User: The target is mitochondrial glutaredoxin-2 from Bdelloidea: MRVCRGKNAFYPFDGFLPIQLKKPFHSDTTKMPSAAEHIQELIHQYPVVVFSKSTCPYCRTAKKLLSKYNLEDKYYVLELNELSNTDEYQDELKNLTDDRTVPRIFIGGKCIGDEEDLENLEKQGDLTVLLKKHKAIEDL

The starting nanobody, numbered sequentially along its chain: EVQLQASGGGLVQAGGSLRLSCAASRSISRINTLGWYRQAPGKQRELVASIFKTGFRFYPDSVKGRFAISRDNAENTVYLQMNSLKPEDTAVYYCNTGGGGGGGFWGQGTQVTVSS

Modelled complex:
């Protein structure tokens, strides 16, 4: 079953421009990416990504559930309330998943839903299988 | 698992520059994302720069064009170049992996104070 409601629409992002020369004091002249580009980089680079707000009880519950798995470097949490443009991120999450609410949870680059969806996967034993499939945990 | 230590803070006049360093206890070449965060007293922690192993860099609008993140895998160090500093940039600066909300480690921070 699809774990997320909504469309899997990907916005073209401006991407990494082929910027030629760095400044003498080592500043980066690369174009600043959009929220869409940042989200795409995260979900591609990490087996498990949670878009969260640190003040949200459902977000805390989702993170506590995931902490049982010792995910180490396979896990990234972006706390949207730590960003100056939180609404831009939630708008993009709505575009990708048809839901702007947190937590928004991605495993293997695909949205699995919110805290309730994660809890259901756990209860059915499917979460362990999914995490192993995407190498978020070891098969030892 | 990896320990990160931020340094290079200090007192600087508005408009000035500082370069922060984040030294890692082991090779950073395999660490996917390293980020700089800041927190002023009584304020919520803010992400100010991230650099991915792929070379992708992120900056929020509050520091865009003024801050630059880089990584030096040979020195196991991540840098934050801060230019055109403002009093609003006054904070303790930390580096971390894993986004700060879980899955990474927070080292001791370095104080940056920007006087008007």
């Amino acid at each position: 079953m699809r774990v997320c409601r909504g469309k899997n629409a990907f916005y073209p992002f401006d991407g990494f421009l082929p910027i030629q020369l760095k400044k003498p004091f080592h500043s980066d002249t690369t174009k600043m990416p959009s929220a869409a580009e940042h989200i795409q980089e995260l979900i591609h680079q990490y087996p498990v990504v949670v878009f969260s707000k640190s003040t949200c009880p459902y977000c805390r519950t989702a993170k506590k559930l995931l902490s049982k798995y010792n995910l180490e470097d396979k896990y990234y949490v972006l706390e949207l309330n730590e960003l100056s443009n939180t609404d831009e991120y939630q708008d993009e999450l709505k575009n990708l998943t048809d839901d702007r609410t947190v937590p928004r949870i991605f495993i293997g680059g695909k949205c699995i839903g919110d805290e309730e969806d994660l809890e259901n996967l756990e209860k059915q034993g499917d979460l362990t299988v999914l995490l192993k499939k995407h190498k978020a945990i070891e098969d030892l | 698992e990896v320990q990160l230590q931020a340094s290079g803070g200090g007192l600087v006049q508005a408009g000035g520059s500082l370069r922060l360093s984040c030294a890692a206890s082991r090779s950073i070449s395999r660490i996917n994302t390293l980020g700089w965060y800041r927190q002023a007293p009584g304020k919520q922690r803010e992400l100010v720069a991230s650099i991915f192993k792929t070379g992708f860099r992120f900056y929020p609008d509050s520091v865009k064009g003024r801050f630059a993140i880089s990584r030096d895998n040979a020195e196991n160090t991540v840098y934050l170049q801060m230019n055109s500093l403002k009093p609003e940039d006054t904070a303790v600066y930390y580096c971390n992996t894993g986004g700060g909300g879980g899955g990474g480690f927070w080292g001791q921070g370095t104080q940056v104070t920007v006087s008007s």

Model: All structures and binding effects here are computed, not measured, and may be mistaken.

User: What does Lys53Ile do in the nanobody's CDR2?

Model: Lys53 has no consistent contact with the target. With isoleucine, predicted binding is stronger, and this mutant becomes the reference. Ile53 only grazes target Gln45, and binder Thr33 loses its backbone hydrogen bond to target Tyr46, so the contacts do not explain the gain.

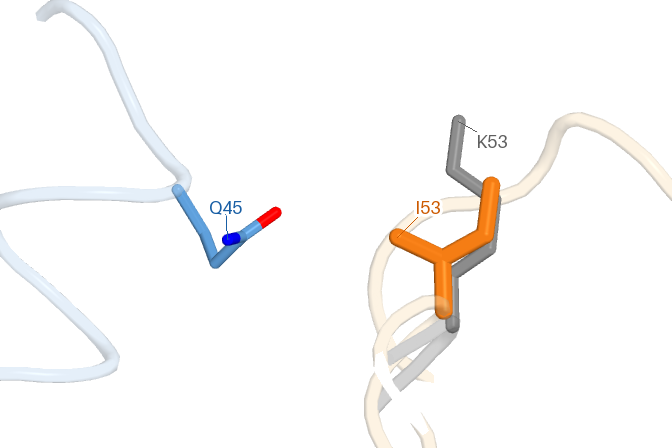
Lys53Ile beside target Gln45, with the old side chain in gray, the new one in orange and the target in blue. The close-ups each come from a single predicted structure, whose polar contacts are dashed; the text goes by what most predictions agree on, which may be fewer bonds.

User: What about Phe56Leu, in the same loop?

Model: Phe56 lies against target Pro33 and the helix residues Glu37, His38 and Glu41. The modelled interaction is essentially unchanged, so the reference stays. Leucine keeps Pro33 and Glu41, while the backbone of binder Asp61 gains a hydrogen bond to target Ser84. A smaller hydrophobic group apparently covers enough of this patch.

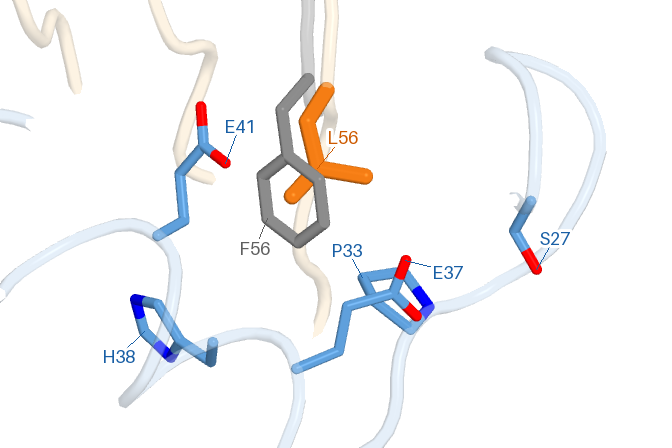
Phe56Leu with target Pro33, Glu37, His38 and Glu41.

User: And Phe58Ile?

Model: This CDR2 ring rests on target His38 and Leu83. Predicted binding is about the same, and Phe58 is retained. Isoleucine keeps His38 and trades Leu83 for Pro33, while binder Asn32 and Thr33 gain hydrogen bonds to target Gln45 and Tyr46. The exchanges may roughly cancel.

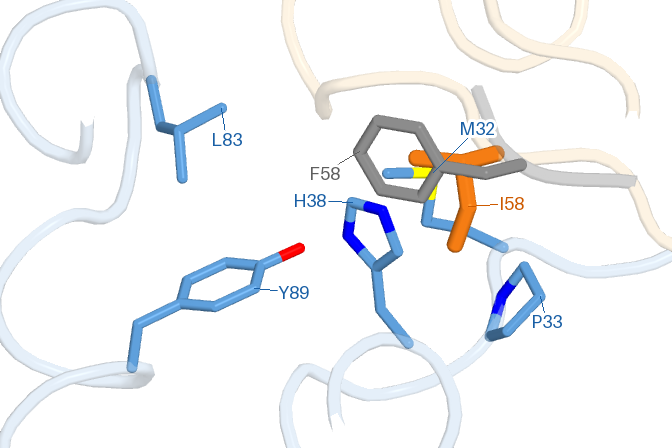
Phe58Ile with target Pro33, His38, Leu83 and Tyr89.

User: How does Ser50Gly fare?

Model: Ser50, at the start of CDR2, just brushes target Tyr76. The mutant is a far poorer predicted binder, with no reliable docking position. So light a contact hardly accounts for that; serine may help hold the loop's shape, which flexible glycine could loosen.

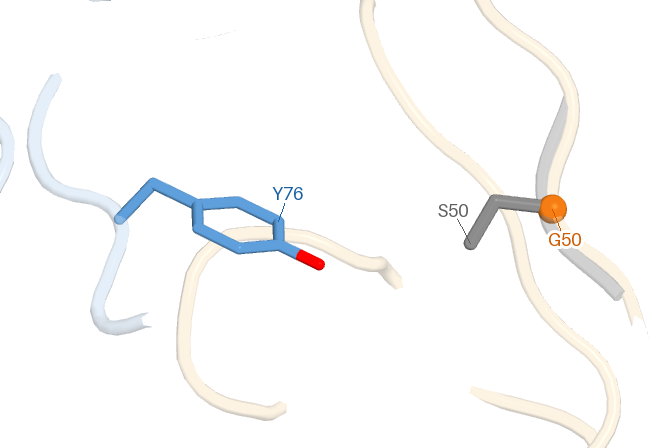
Ser50Gly overlaid on the reference pose, near target Tyr76.

User: What happens with Thr54Tyr + Gly100Tyr?

Model: Thr54 in CDR2 hydrogen-bonds to target Glu41, while Gly100 in CDR3 has no stable contact. Predicted binding is much weaker, and the nanobody cannot be placed with confidence. Either large ring might crowd the interface, but their effects cannot be separated.

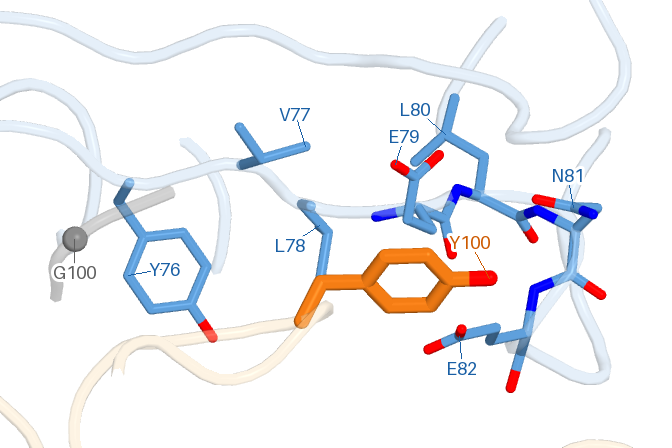
Gly100Tyr overlaid on the reference pose, beside target Tyr76 through Glu82.

User: What does Arg57Ile + Tyr59His do?

Model: In CDR2, Arg57 skims target Pro33 and Tyr59 makes no lasting contact. The modelled interaction gets stronger, and both mutations join Ile53 in the reference. Ile57 still skims Pro33, and His59 lightly meets target Met32. Elsewhere, binder Thr54 now packs against target Gln45, and binder Gly100 forms a backbone-to-backbone hydrogen bond with Val77 in a target strand. The benefit may come from how the whole nanobody settles, and neither mutation can be credited alone.

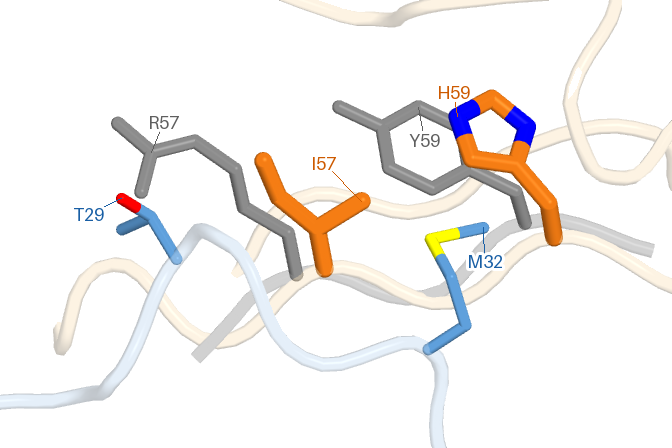
Arg57Ile + Tyr59His with target Thr29 and Met32.

User: How about Gly55Arg + Phe56Tyr?

Model: Gly55 has no regular target contact, and Phe56 covers target Pro33, Glu37, His38 and Glu41. This pair makes a much poorer predicted binder, without a dependable pose. The CDR2 turn may need glycine's backbone freedom, or the added hydroxyl may fit badly.

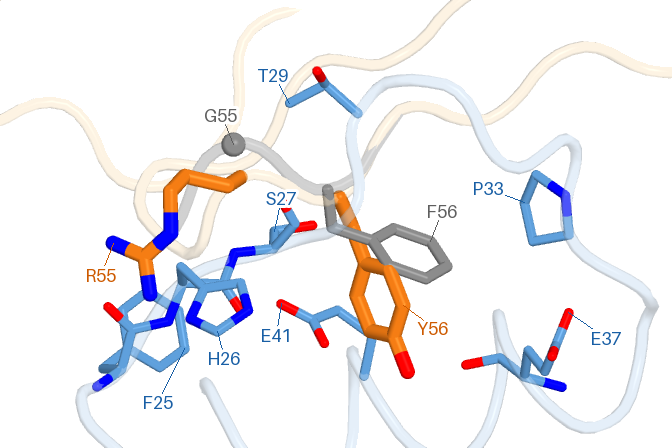
Gly55Arg + Phe56Tyr overlaid on the reference pose, near target Ser27, Pro33, Glu37 and Glu41.

User: What is the effect of Thr54Arg?

Model: Thr54 hydrogen-bonds to target Glu41 and leans on Gln45. The modelled interaction gets far weaker. Arginine keeps the Gln45 contact but loses the hydrogen bond and forms no salt bridge in its place. Despite the complementary charge, it is probably too long to meet Glu41 as threonine's hydroxyl does.

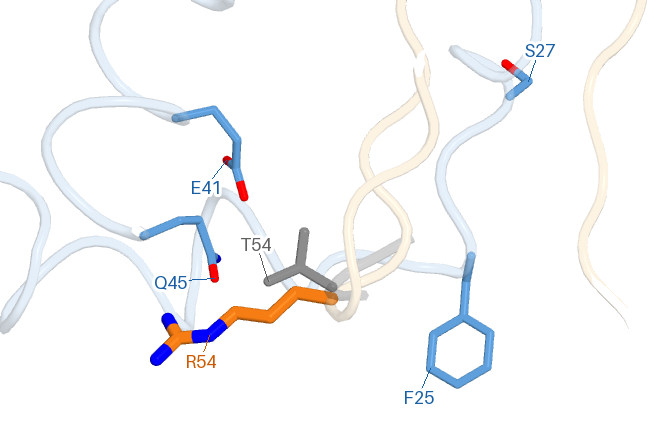
Thr54Arg with target Glu41 and Gln45.

User: And Ser29Phe + Thr54Asp?

Model: Ser29 in CDR1 has no consistent partner, while Thr54 engages target Glu41 and Gln45. Predicted binding is much weaker, and no trustworthy pose emerges. Aspartate would put a negative charge beside Glu41, a plausible source of repulsion, though Phe29 may also contribute.

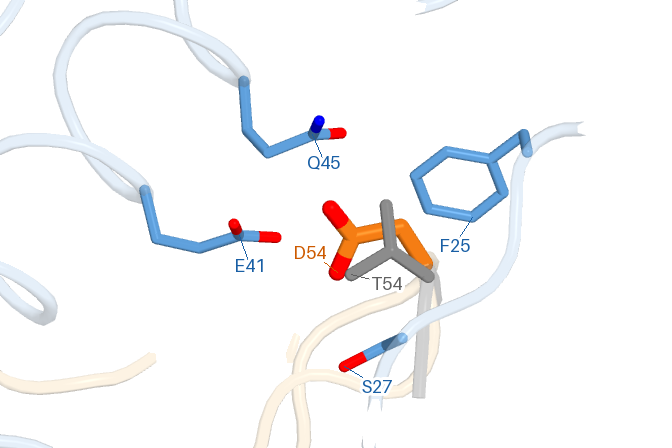
Thr54Asp overlaid on the reference pose, near target Glu41 and Gln45.

User: What comes of Ser50Pro + Ile57Phe?

Model: Ser50 and Ile57 make only glancing contacts, with target Tyr76 and Pro33 respectively. The result is a far poorer predicted binder whose placement is uncertain. Proline removes a backbone hydrogen-bond donor and could distort the base of CDR2. That would fit a structural role for Ser50, but Phe57 cannot be ruled out.

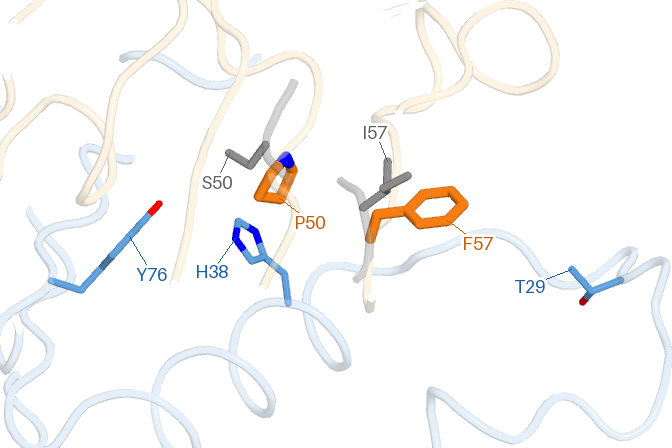
Ser50Pro + Ile57Phe with target Thr29, His38 and Tyr76.

User: What about Phe52Val + Phe56Leu?

Model: Both CDR2 rings sit on the target helix, Phe52 against His38, Glu41, Leu42 and Gln45, and Phe56 against Glu37, His38, Glu41 and nearby Pro33. Predicted binding is far weaker, with no clear docking arrangement. Phe56Leu alone was neutral in an earlier reference, so suspicion falls on Val52, which is probably too small to span that surface. Shrinking both rings may compound the loss.

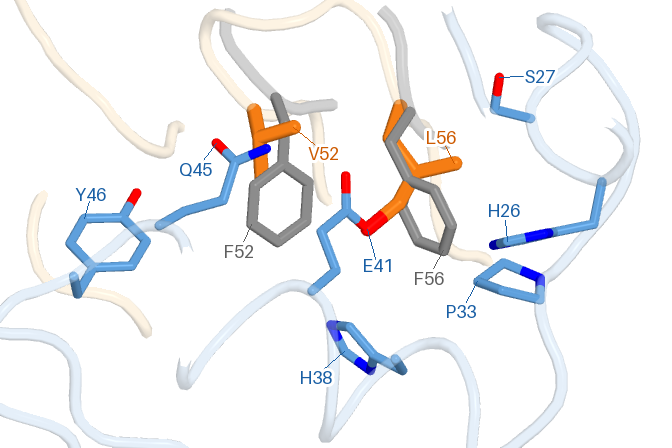
Phe52Val + Phe56Leu with target Pro33, His38, Glu41 and Gln45.

User: How does Phe56Ser do?

Model: Phe56 packs against target Pro33, Glu37, His38 and Glu41. With serine, the modelled interaction gets weaker. Ser56 reaches only Glu41, and the nanobody shifts: its Phe58 leaves target Leu83 for Glu37 and Glu41, its Thr54 loses Gln45, and its Asp61 backbone bonds to Ser84. Since leucine was tolerated, position 56 seems to need hydrophobic bulk more than a ring.

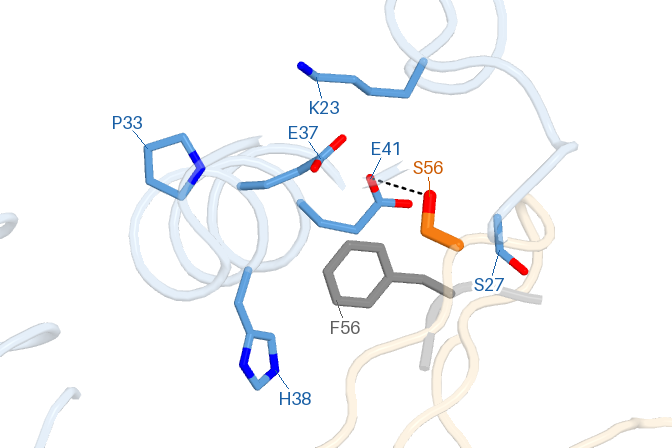
Phe56Ser with target Pro33, Glu37, His38 and Glu41.

User: What does Gly99Leu + Gly103Asn do in CDR3?

Model: Gly99 brushes target Tyr76 and Val77, and Gly103 grazes Glu72. The mutant is a much poorer predicted binder. Leu99 packs against target Tyr46 and Asp73, Asn103 finds no steady partner, and the backbone hydrogen bond of binder Gly100 moves from target Val77 to Tyr75. The altered strand pairing may cost more than the new packing gains, though neither mutation is tested alone.

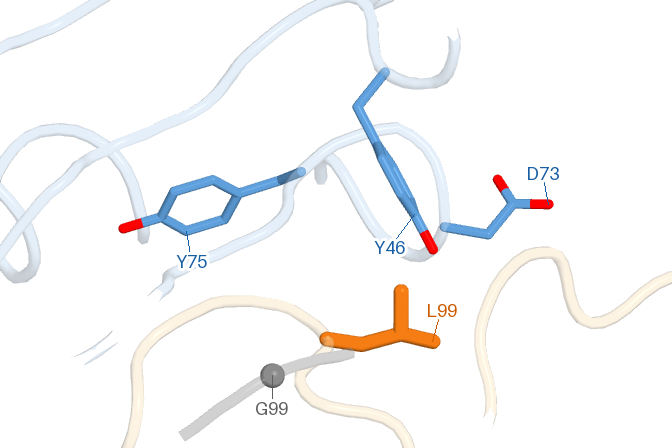
Gly99Leu with the reference overlaid on the mutant's pose, near target Tyr46, Asp73 and Tyr75.

User: And Gly98Asn?

Model: Gly98, also in CDR3, lightly touches target Tyr75, Tyr76 and Val77. Predicted binding is stronger, and the mutation enters the reference. Asn98 both hydrogen-bonds to and packs against target Tyr46, while binder Gly100 keeps its bond to Val77. A compact amide likely suits this spot because it reaches the tyrosine without disturbing the backbone pairing.

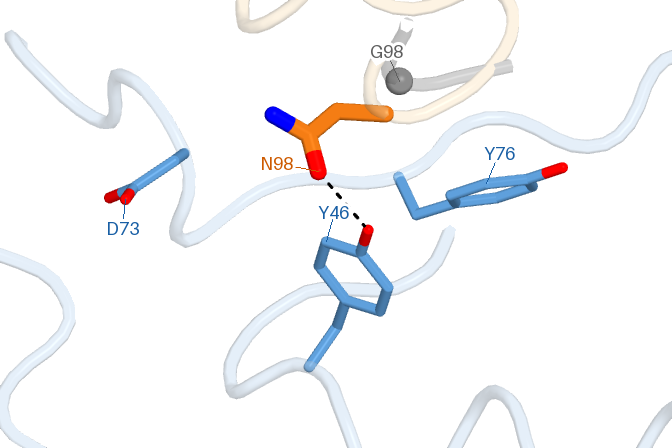
Gly98Asn with target Tyr46, Asp73 and Tyr76.

User: What happens with Phe52Tyr?

Model: Phe52 contacts target His38, Glu41, Leu42 and Gln45. The modelled interaction gets much weaker, so the reference stands. Tyr52 gains a hydrogen bond to His38 but loses Gln45; binder Thr33 stops packing against target Tyr46, and binder Phe58 picks up Pro33. Making room for the hydroxyl probably disturbs a close fit, which the extra bond does not repay.

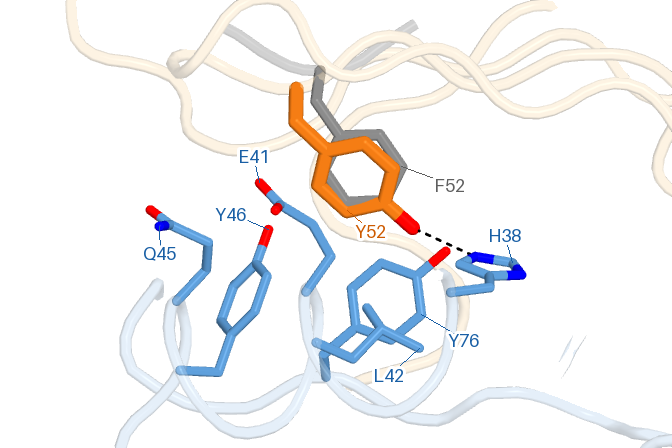
Phe52Tyr with target His38, Glu41, Leu42, Gln45 and Tyr46.

User: Which design is best overall?

Model: The reference carrying Lys53Ile + Arg57Ile + Tyr59His + Gly98Asn is a far better predicted binder than the start, with a confidently modelled interface. Its sequence is: EVQLQASGGGLVQAGGSLRLSCAASRSISRINTLGWYRQAPGKQRELVASIFITGFIFHPDSVKGRFAISRDNAENTVYLQMNSLKPEDTAVYYCNTNGGGGGGFWGQGTQVTVSS

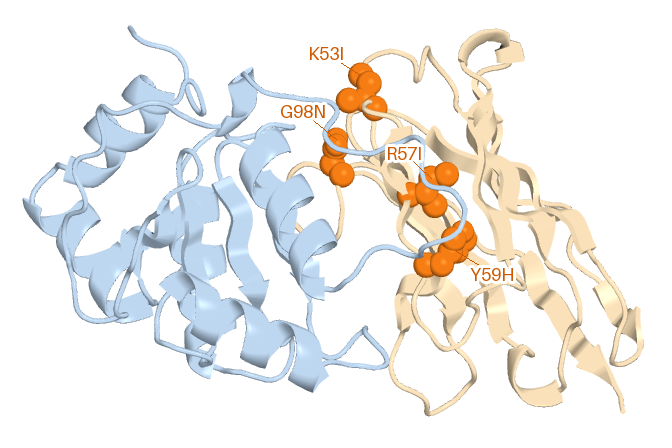
The final complex, with the target in pale blue, the nanobody in pale orange and the mutated side chains as orange spheres.

User: What does this target want from a binder?

Model: The predictions favor hydrophobic CDR2 side chains against the target helix around His38 and Glu41: phenylalanine at binder position 52, phenylalanine or leucine at 56, and phenylalanine or isoleucine at 58. Thr54 supplies a short hydroxyl group for target Glu41. They also favor keeping Ser50, along with Ile53 and the Ile57 and His59 pair, although these touch the target little.

Target Tyr46 suits small polar partners, namely binder Thr33 and Asn98, with Asn32 packing alongside, and target Val77 pairs with the backbone of binder Gly100. The framework contributes too, though no mutant tests it: binder Gln44 bonds to target Asn81, and binder Arg45 and Leu47 engage target Glu82.

The predictions argue against tyrosine at binder position 52, arginine at 54, serine at 56 and glycine at 50. On less direct evidence from paired mutations, they also disfavor shrinking Phe52, placing an acid or a large ring at 54, and adding bulk at Gly55, Gly99 or Gly100.